# Changing a nanobody's interface with a YwbE family protein

Target, a YwbE family protein: MDKRSDTRANGTRRDAIRPGCIVDIVLKEDQRSGKVTRGIVQDLLTNSATHPHGIKVRLRDGRVGRVACVIGTEESSGTGH

Starting nanobody (the binder), numbered sequentially along the chain: QVQLVESGGGVVQPGRSLRLSCAASGSISSIHNMGWYRQAPGKQRELVASIVVSGGRTNYADSVKGRFTISRDNSKNTMYLQMNSLKPEDTAVYYCYADVFLYRNGKPVGAREYWGQGTQVTVSS

Predicted starting complex, target first:
């Protein structure tokens, strides 16, 4: 087991996820394999404070899935804002 | 720093094609994905197509599937959007974008987005 998995926040709490942060998500088509896709959060789609299978998000590349881990949360200044 | 330069926009009749280009320069080794958004007057900017640099996975808005194709030429650090069967509803300013991961001590810690200036596409008879 990778020691880094012991320190990563899981994706079940909405308050741990912000637009602009890096996450690993599980796409609908990858639910059986559990393969993750890394990307940058555009929108949070789950409204509840928690979800047992992970908060659903839309990435900036348009893909949608449930957050497995939160990878990086440092703020960035996007040139498009 | 990443700079993005778009080209290929113009005015065309319905049913015709255009090919947009986006050349990336600067610190391009950290680009995670690139793509196109578009914004029509009075509407919010919407995703058109994206491509992940590693592995080349693509994604398309439903409104353009089967008509638009995104691709990338690794040797030139250039991304393309082939737009076939254009409709008046495709009229918009098209923006190239790139998402760049920021690293500290080999770990991804955040992200930054970069945008081009936009290129106008007008589909009108």
């Amino acid at each position: 087991m990778d020691k880094r998995s012991d320190t990563r926040a899981n994706g079940t709490r909405r308050d741990a996820i912000r637009p602009g942060c890096i996450v690993d998500i599980v796409l609908k088509e990858d639910q059986r394999s559990g393969k993750v896709t890394r990307g940058i959060v555009q929108d949070l789609l789950t409204n509840s404070a928690t979800h047992p299978h992970g908060i659903k998000v839309r990435l900036r590349d348009g893909r949608v899935g449930r957050v497995a881990c939160v990878i990086g949360t440092e703020e960035s200044s996007g040139t498009g804002h | 720093q990443v700079q993005l330069v778009e080209s290929g926009g113009g005015v065309v009749q319905p049913g015709r094609s255009l090919r947009l280009s986006c050349a990336a320069s600067g610190s391009i080794s950290s680009i995670h994905n690139m793509g196109w958004y578009r914004q029509a007057p009075g509407k919010q900017r919407e995703l058109v197509a994206s491509i992940v640099v590693s592995g080349g996975r693509t994604n398309y808005a439903d409104s353009v599937k089967g008509r638009f194709t995104i691709s990338r030429d690794n040797s030139k650090n250039t991304m393309y959007l082939q737009m076939n069967s254009l409709k008046p509803e495709d009229t918009a300013v098209y923006y190239c974008y790139a998402d760049v991961f920021l690293y500290r001590n080999g770990k991804p810690v955040g992200a930054r987005e970069y945008w081009g200036q936009g290129t106008q596409v007008t589909v009108s008879s």

All structures and changes in binding described here were computed, not measured.

## Step 1: Tyr97Met

Tyr97Met, at the base of the binder's CDR3, was predicted to be neutral. Tyrosine had only grazed the target's Arg60, and methionine did the same. With so little contact, the aromatic ring and its hydroxyl apparently contributed little at this position. The starting design remained the current lead.

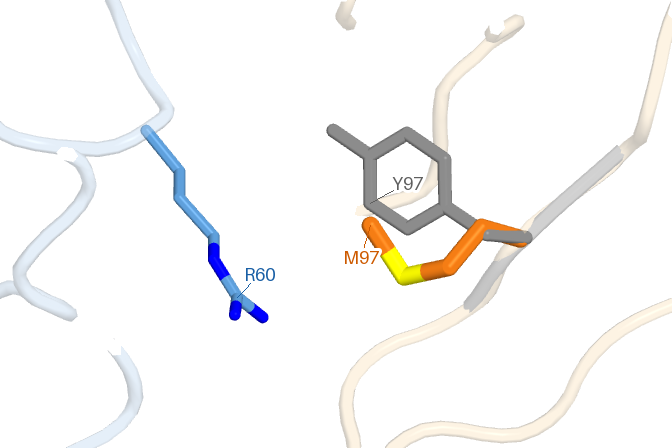
Tyr97Met beside target Arg60, with the old binder laid onto the new pose, the old side chain in gray, the new one in orange and the target in blue. Each close-up shows one of several predicted models, with close polar atoms joined by dashes; the discussion ignores those that don't recur across predictions.

## Step 2: Val52Tyr

The CDR2 change Val52Tyr was computed to be unfavorable. Valine had made light contact with the target's Asp61 and Arg63. Tyrosine packed against target Thr37 and Asp61 and formed a hydrogen bond to Asp61, while binder Arg57 gained a salt bridge with target Glu29.

These added contacts did not explain the decline, although fitting in the large ring may have carried a cost of its own. Val52 was retained.

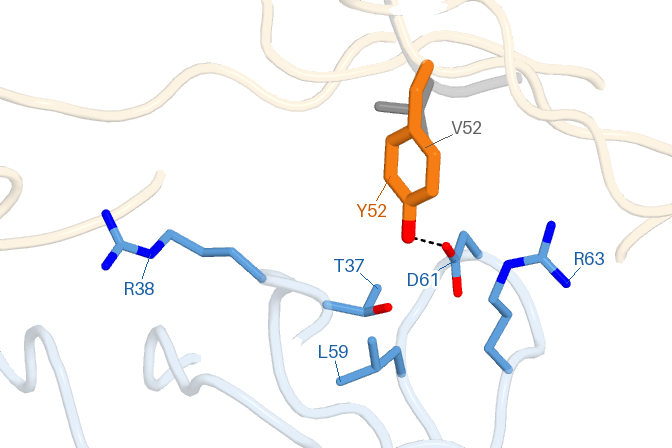
Val52Tyr with target Thr37, Arg38, Asp61 and Arg63.

## Step 3: Arg57Tyr

With Arg57Tyr, also in CDR2, predicted affinity rose. The binder's arginine had lain against the target's Arg63, placing positive charges close together. Tyrosine kept the packing on Arg63 and extended it to target Asp61.

The gain plausibly came from removing the repulsion while keeping a broad side chain, since an uncharged aromatic ring is well suited to lying along an arginine. This variant became the current lead.

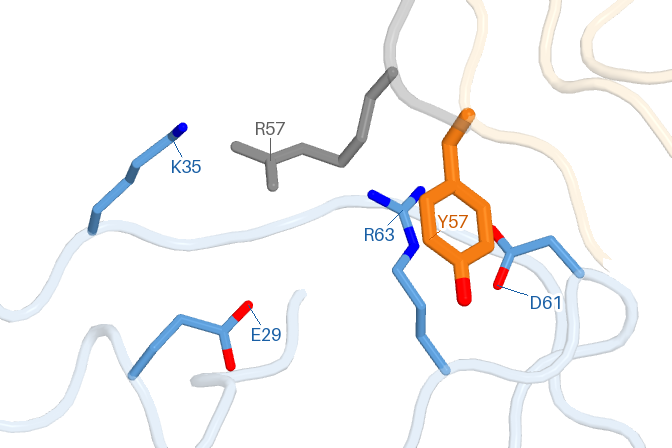
Arg57Tyr with target Glu29, Lys35, Asp61 and Arg63.

## Step 4: Pro108Val

Pro108Val, in CDR3, underperformed the current lead in silico. Proline had packed against the target's Ile71. Valine reached both Ile71 and Ile22, and binder Ala111 also came to rest on Ile22.

The extra hydrophobic contact gave no reason for a loss. Proline restricts the backbone, however, and may have helped shape the loop next to binder Val109, whose main chain hydrogen-bonded to that of target Thr73 and Glu74. Pro108 stayed.

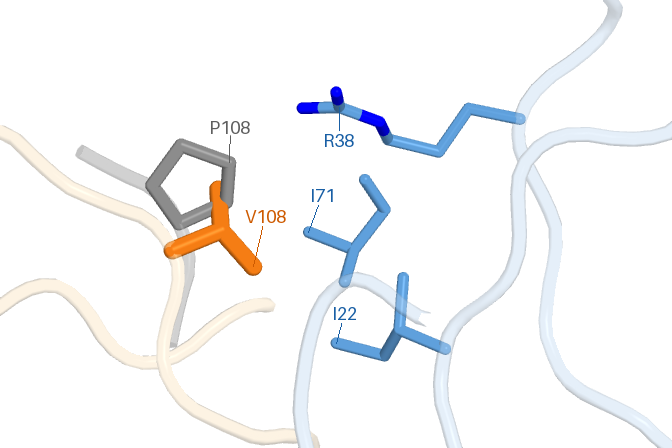
Pro108Val with target Ile22, Arg38 and Ile71.

## Step 5: Tyr57Thr/Gly110Leu/Arg112His

Tyr57Thr in CDR2, combined with Gly110Leu and Arg112His in CDR3, was predicted to be strongly deleterious. Threonine merely brushed target Arg63, giving up the tyrosine's packing on that residue and Asp61. Leu110 packed on target Glu74, where glycine had lightly touched Ile22, Gly72 and Glu74. His112 found no stable partner, whereas arginine had rested on target Ser76.

The effects spread. Binder Val52 and Asn59 lost their packing on target Asp61, and Asp99 lost its packing on target Arg60. Binder Leu47 and Ser50 now lay against Asp61, and Tyr37 hydrogen-bonded to the backbone of Arg60. This suggested a shifted binding position, but no single change could be blamed, and all three were discarded.

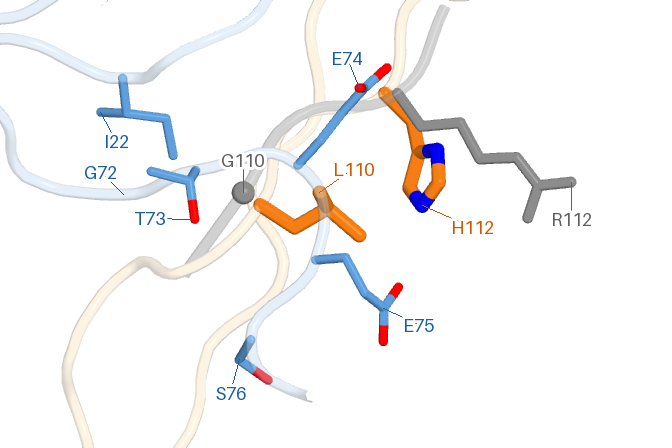
Gly110Leu and Arg112His with target Ile22 and the stretch from Gly72 to Ser76.

## Step 6: Tyr57Asn

Predicted affinity fell with Tyr57Asn. The binder's asparagine formed a hydrogen bond to target Arg63 but lost the ring's packing across Asp61 and Arg63. Both residues are uncharged, so avoiding repulsion was probably only part of what tyrosine offered. Its broad surface seemed to be worth more than the new polar contact, and Tyr57 was kept.

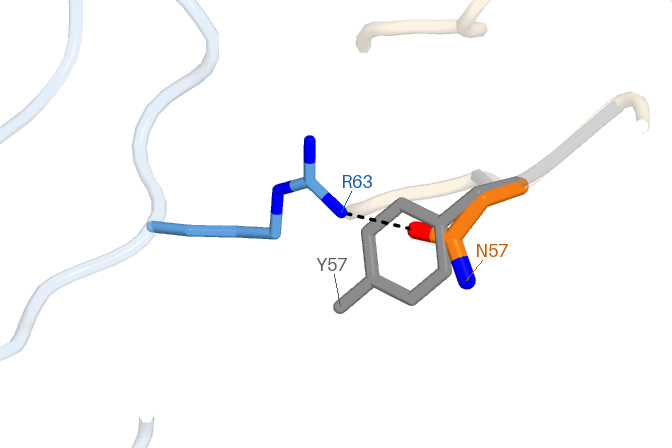
Tyr57Asn beside target Arg63, with the old binder laid onto the new pose.

## Step 7: Gly110Pro

The CDR3 change Gly110Pro was computed to be highly unfavorable. Glycine had sat lightly against target Ile22, Gly72 and Glu74. The proline variant could not be placed reliably on the target, so its contacts could not be interpreted.

Glycine takes little room and allows backbone angles that other residues resist. Either property could matter beside the main-chain hydrogen bonds of binder Val109, and either would fit the poor showing of the earlier combination containing Leu110. Gly110 remained.

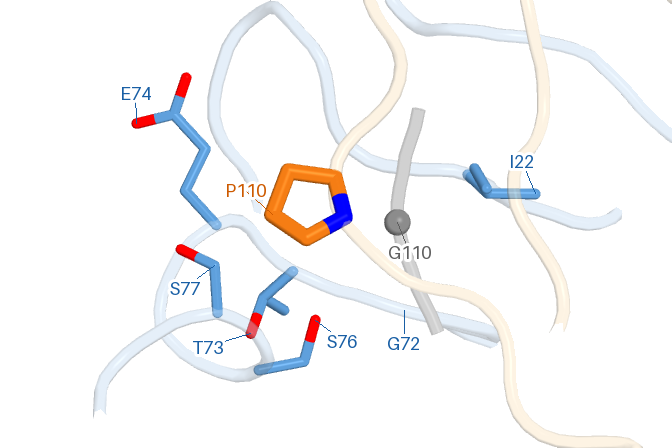
Gly110Pro with target Ile22, Gly72, Thr73, Glu74 and Ser76.

## Step 8: Asp99Ile

Asp99Ile, in CDR3, was expected to hurt binding severely. The binder's aspartate had packed against target Ile40 and Arg60 and formed a salt bridge with Arg60. With isoleucine, the position of the nanobody on the target became uncertain. A hydrocarbon side chain might suit Ile40, but it cannot pair with the charge on Arg60, which was the likely problem. The change was dropped.

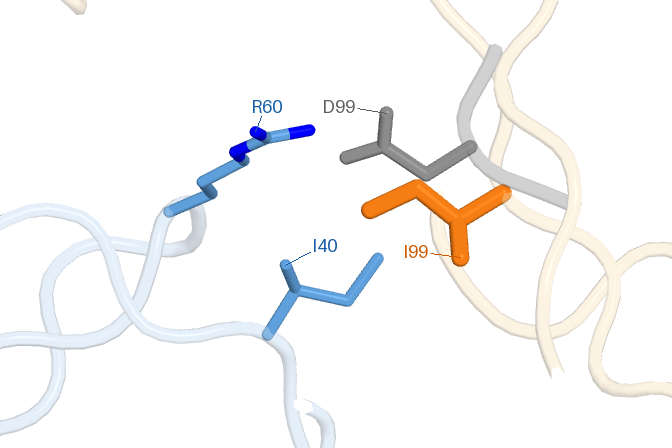
Asp99Ile with target Ile40 and Arg60.

## Step 9: Ala111Val

Ala111Val, further along CDR3, was predicted to be beneficial. Alanine had packed on the target's Ile40 alone, while valine covered both Ile40 and Ile22. These strand residues present a hydrophobic surface, and the additional methyl groups probably buried more of it without requiring much extra room. The current lead now carried Arg57Tyr/Ala111Val.

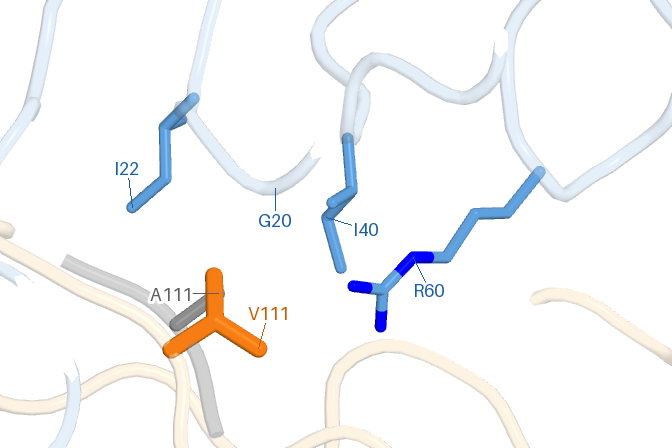
Ala111Val with target Gly20, Ile22, Ile40 and Arg60.

## Step 10: Arg112Asp

Reversing a CDR3 charge through Arg112Asp sharply lowered predicted affinity. In the current lead, the binder's arginine hydrogen-bonded to target Ser77. Aspartate made no lasting contact with the target, just as histidine had made none in step 5.

A long side chain may be needed to reach this serine-containing loop, and a negative charge might also be unwelcome near target Glu74. The lost hydrogen bond alone hardly accounted for so large a drop. Arg112 was retained.

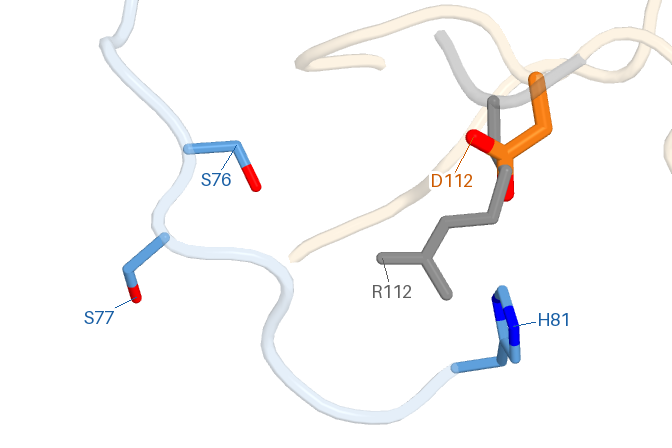
Arg112Asp with target Ser76, Ser77 and His81.

## Step 11: Glu113Leu

Glu113Leu, near the end of CDR3, left predicted affinity essentially unchanged. The binder's glutamate had formed a salt bridge with target Arg60, which leucine only skimmed. Salt bridges to the same arginine can therefore differ greatly in apparent value. This one may have been more exposed to water, or redundant while binder Asp99 was present. The current lead kept Glu113.

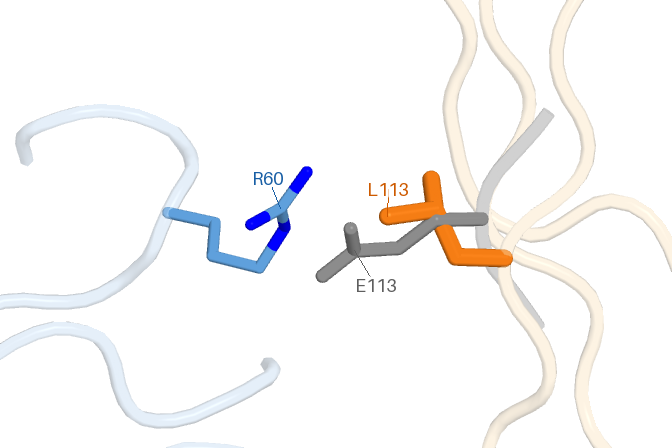
Glu113Leu beside target Arg60.

## Step 12: Asp99Ser

The Asp99Ser variant underperformed badly in silico. It had no dependable binding position in place of the one in which aspartate packed on target Ile40 and paired with Arg60. Serine is small and polar, so the bulk and hydrophobicity of isoleucine could not be the whole explanation for step 8. Both replacements lacked the carboxylate, which pointed to the negative charge. Asp99 stayed.

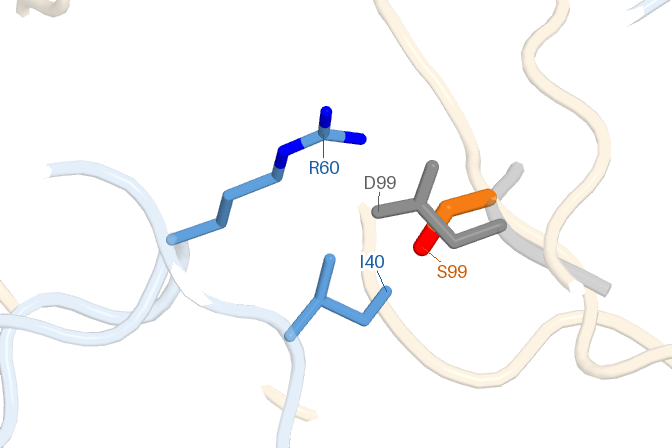
Asp99Ser with target Ile40 and Arg60.

## Step 13: Asn33Ser/Val52Pro/Tyr57Thr

Together, Asn33Ser in CDR1 and Val52Pro and Tyr57Thr in CDR2 were computed to be very unfavorable. In the current lead, Asn33 had grazed target Ile40, Val52 had packed on Asp61, and Tyr57 had covered Asp61 and Arg63. No trustworthy arrangement of the new complex emerged.

Removing the ring at position 57 had been costly in step 6, and proline could have distorted CDR2, but the individual effects could not be separated. None of the changes was carried forward.

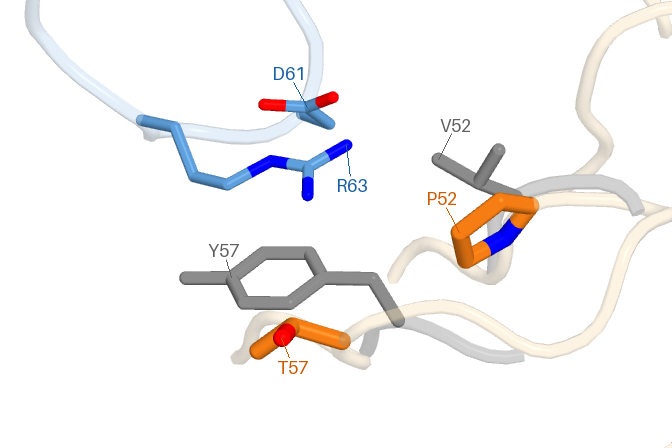
Tyr57Thr and Val52Pro near target Asp61 and Arg63, with the variant laid onto the earlier design's pose.

## Step 14: Phe101Tyr

Phe101Tyr, in CDR3, was expected to hurt binding. Phenylalanine had packed against target Ile22, Arg38 and Ile40. Tyrosine kept the contacts with the isoleucines but lost that with Arg38. Its hydroxyl gained no hydrogen bond to the target and may have nudged the ring out of its best position on this largely nonpolar surface. Phe101 was kept.

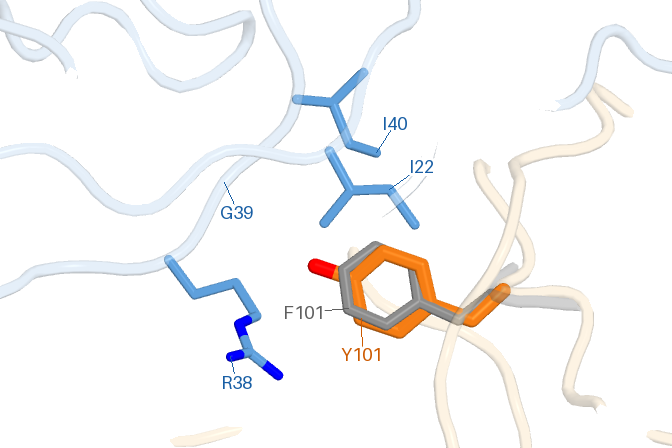
Phe101Tyr with target Ile22, Arg38, Gly39 and Ile40.

## Step 15: Asn33Leu/Gly55Asp/Glu113Arg

Asn33Leu/Gly55Asp/Glu113Arg, which altered CDR1, CDR2 and CDR3 respectively, outperformed the current lead in silico. Leu33 packed on target Arg60 and Asp61, whereas asparagine had only brushed Ile40. Gly55 had made no consistent contact, but Asp55 formed a salt bridge with target Arg63. Arg113 gave up the glutamate's salt bridge and placed a positive charge near target Arg60.

The new packing and charge pair may have outweighed that repulsion, particularly as step 11 had suggested that the Glu113 bridge was dispensable. No change could be credited individually, and all three entered the current lead.

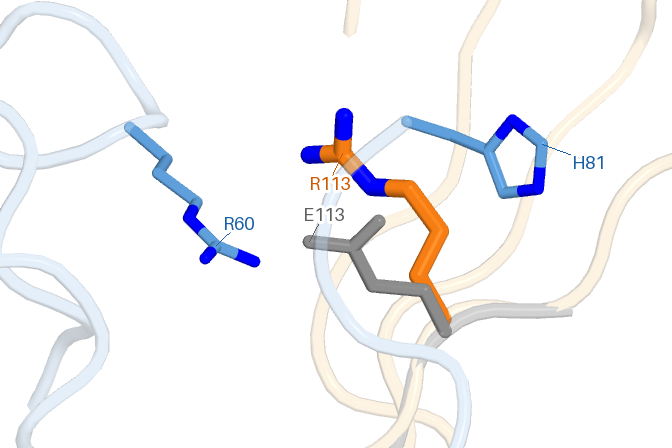
Glu113Arg with target Arg60 and His81.

## Step 16: Asp99Ile

Introduced into this new background, Asp99Ile was again predicted to be strongly deleterious. Isoleucine preserved the packing on target Ile40 but lost the salt bridge with Arg60. Binder Leu33 also lost its packing on Arg60, Arg104 lost its salt bridge with target Glu74, and Val109 lost its main-chain hydrogen bond with target Thr73.

These more distant losses suggested that the pairing of Asp99 with Arg60 helped hold the wider interface in place. The current lead was left unchanged.

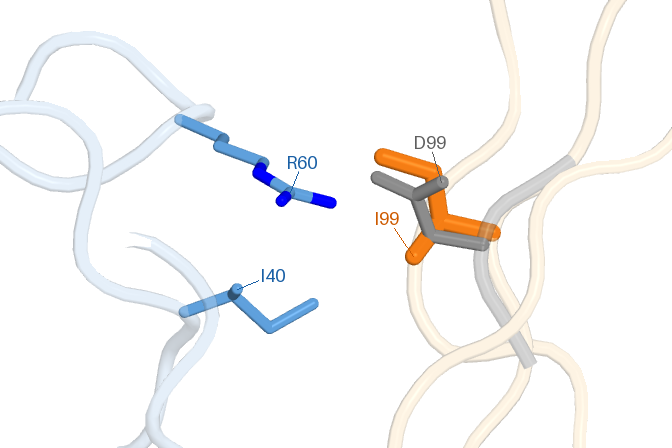
Asp99Ile with target Ile40 and Arg60.

## The final design

The best design was the one from step 15, carrying Asn33Leu/Gly55Asp/Arg57Tyr/Ala111Val/Glu113Arg. It far outperformed the starting nanobody in silico, and its interface was predicted with confidence.

Final sequence: QVQLVESGGGVVQPGRSLRLSCAASGSISSIHLMGWYRQAPGKQRELVASIVVSDGYTNYADSVKGRFTISRDNSKNTMYLQMNSLKPEDTAVYYCYADVFLYRNGKPVGVRRYWGQGTQVTVSS

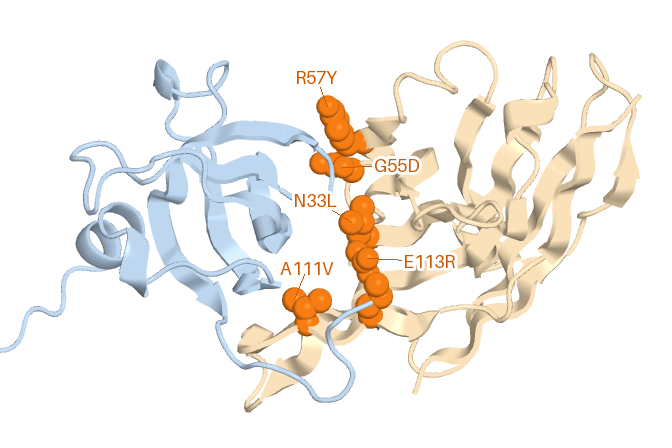
The final complex, with the target in pale blue, the binder in pale orange and the side chains that differ from the start as orange spheres.

## What this target wants from a binder

The predictions favored a carboxylate at binder position 99, paired with target Arg60. Next to it, the hydrophobic surface of target Ile22 and Ile40 was best served by phenylalanine at 101 and valine at 111. Around target Asp61 and Arg63, they favored a broad, uncharged ring at 57 and the compact valine at 52. Leucine at 33 and aspartate at 55 added packing and charge pairing there, although their support came only from a combined change.

Binder Val109 bonded to the backbone of target Thr73 and Glu74, and Arg104 paired with Glu74. The predictions favored preserving this part of CDR3, including Pro108, Gly110 and Arg112. Positions 97 and 113 appeared more tolerant.

The changes to avoid, by these predictions, were removing the charge at 99, placing arginine or a small polar residue at 57, putting tyrosine at 52 or 101, introducing proline at 110 and reversing the charge at 112. Added contacts did not by themselves ensure higher predicted affinity.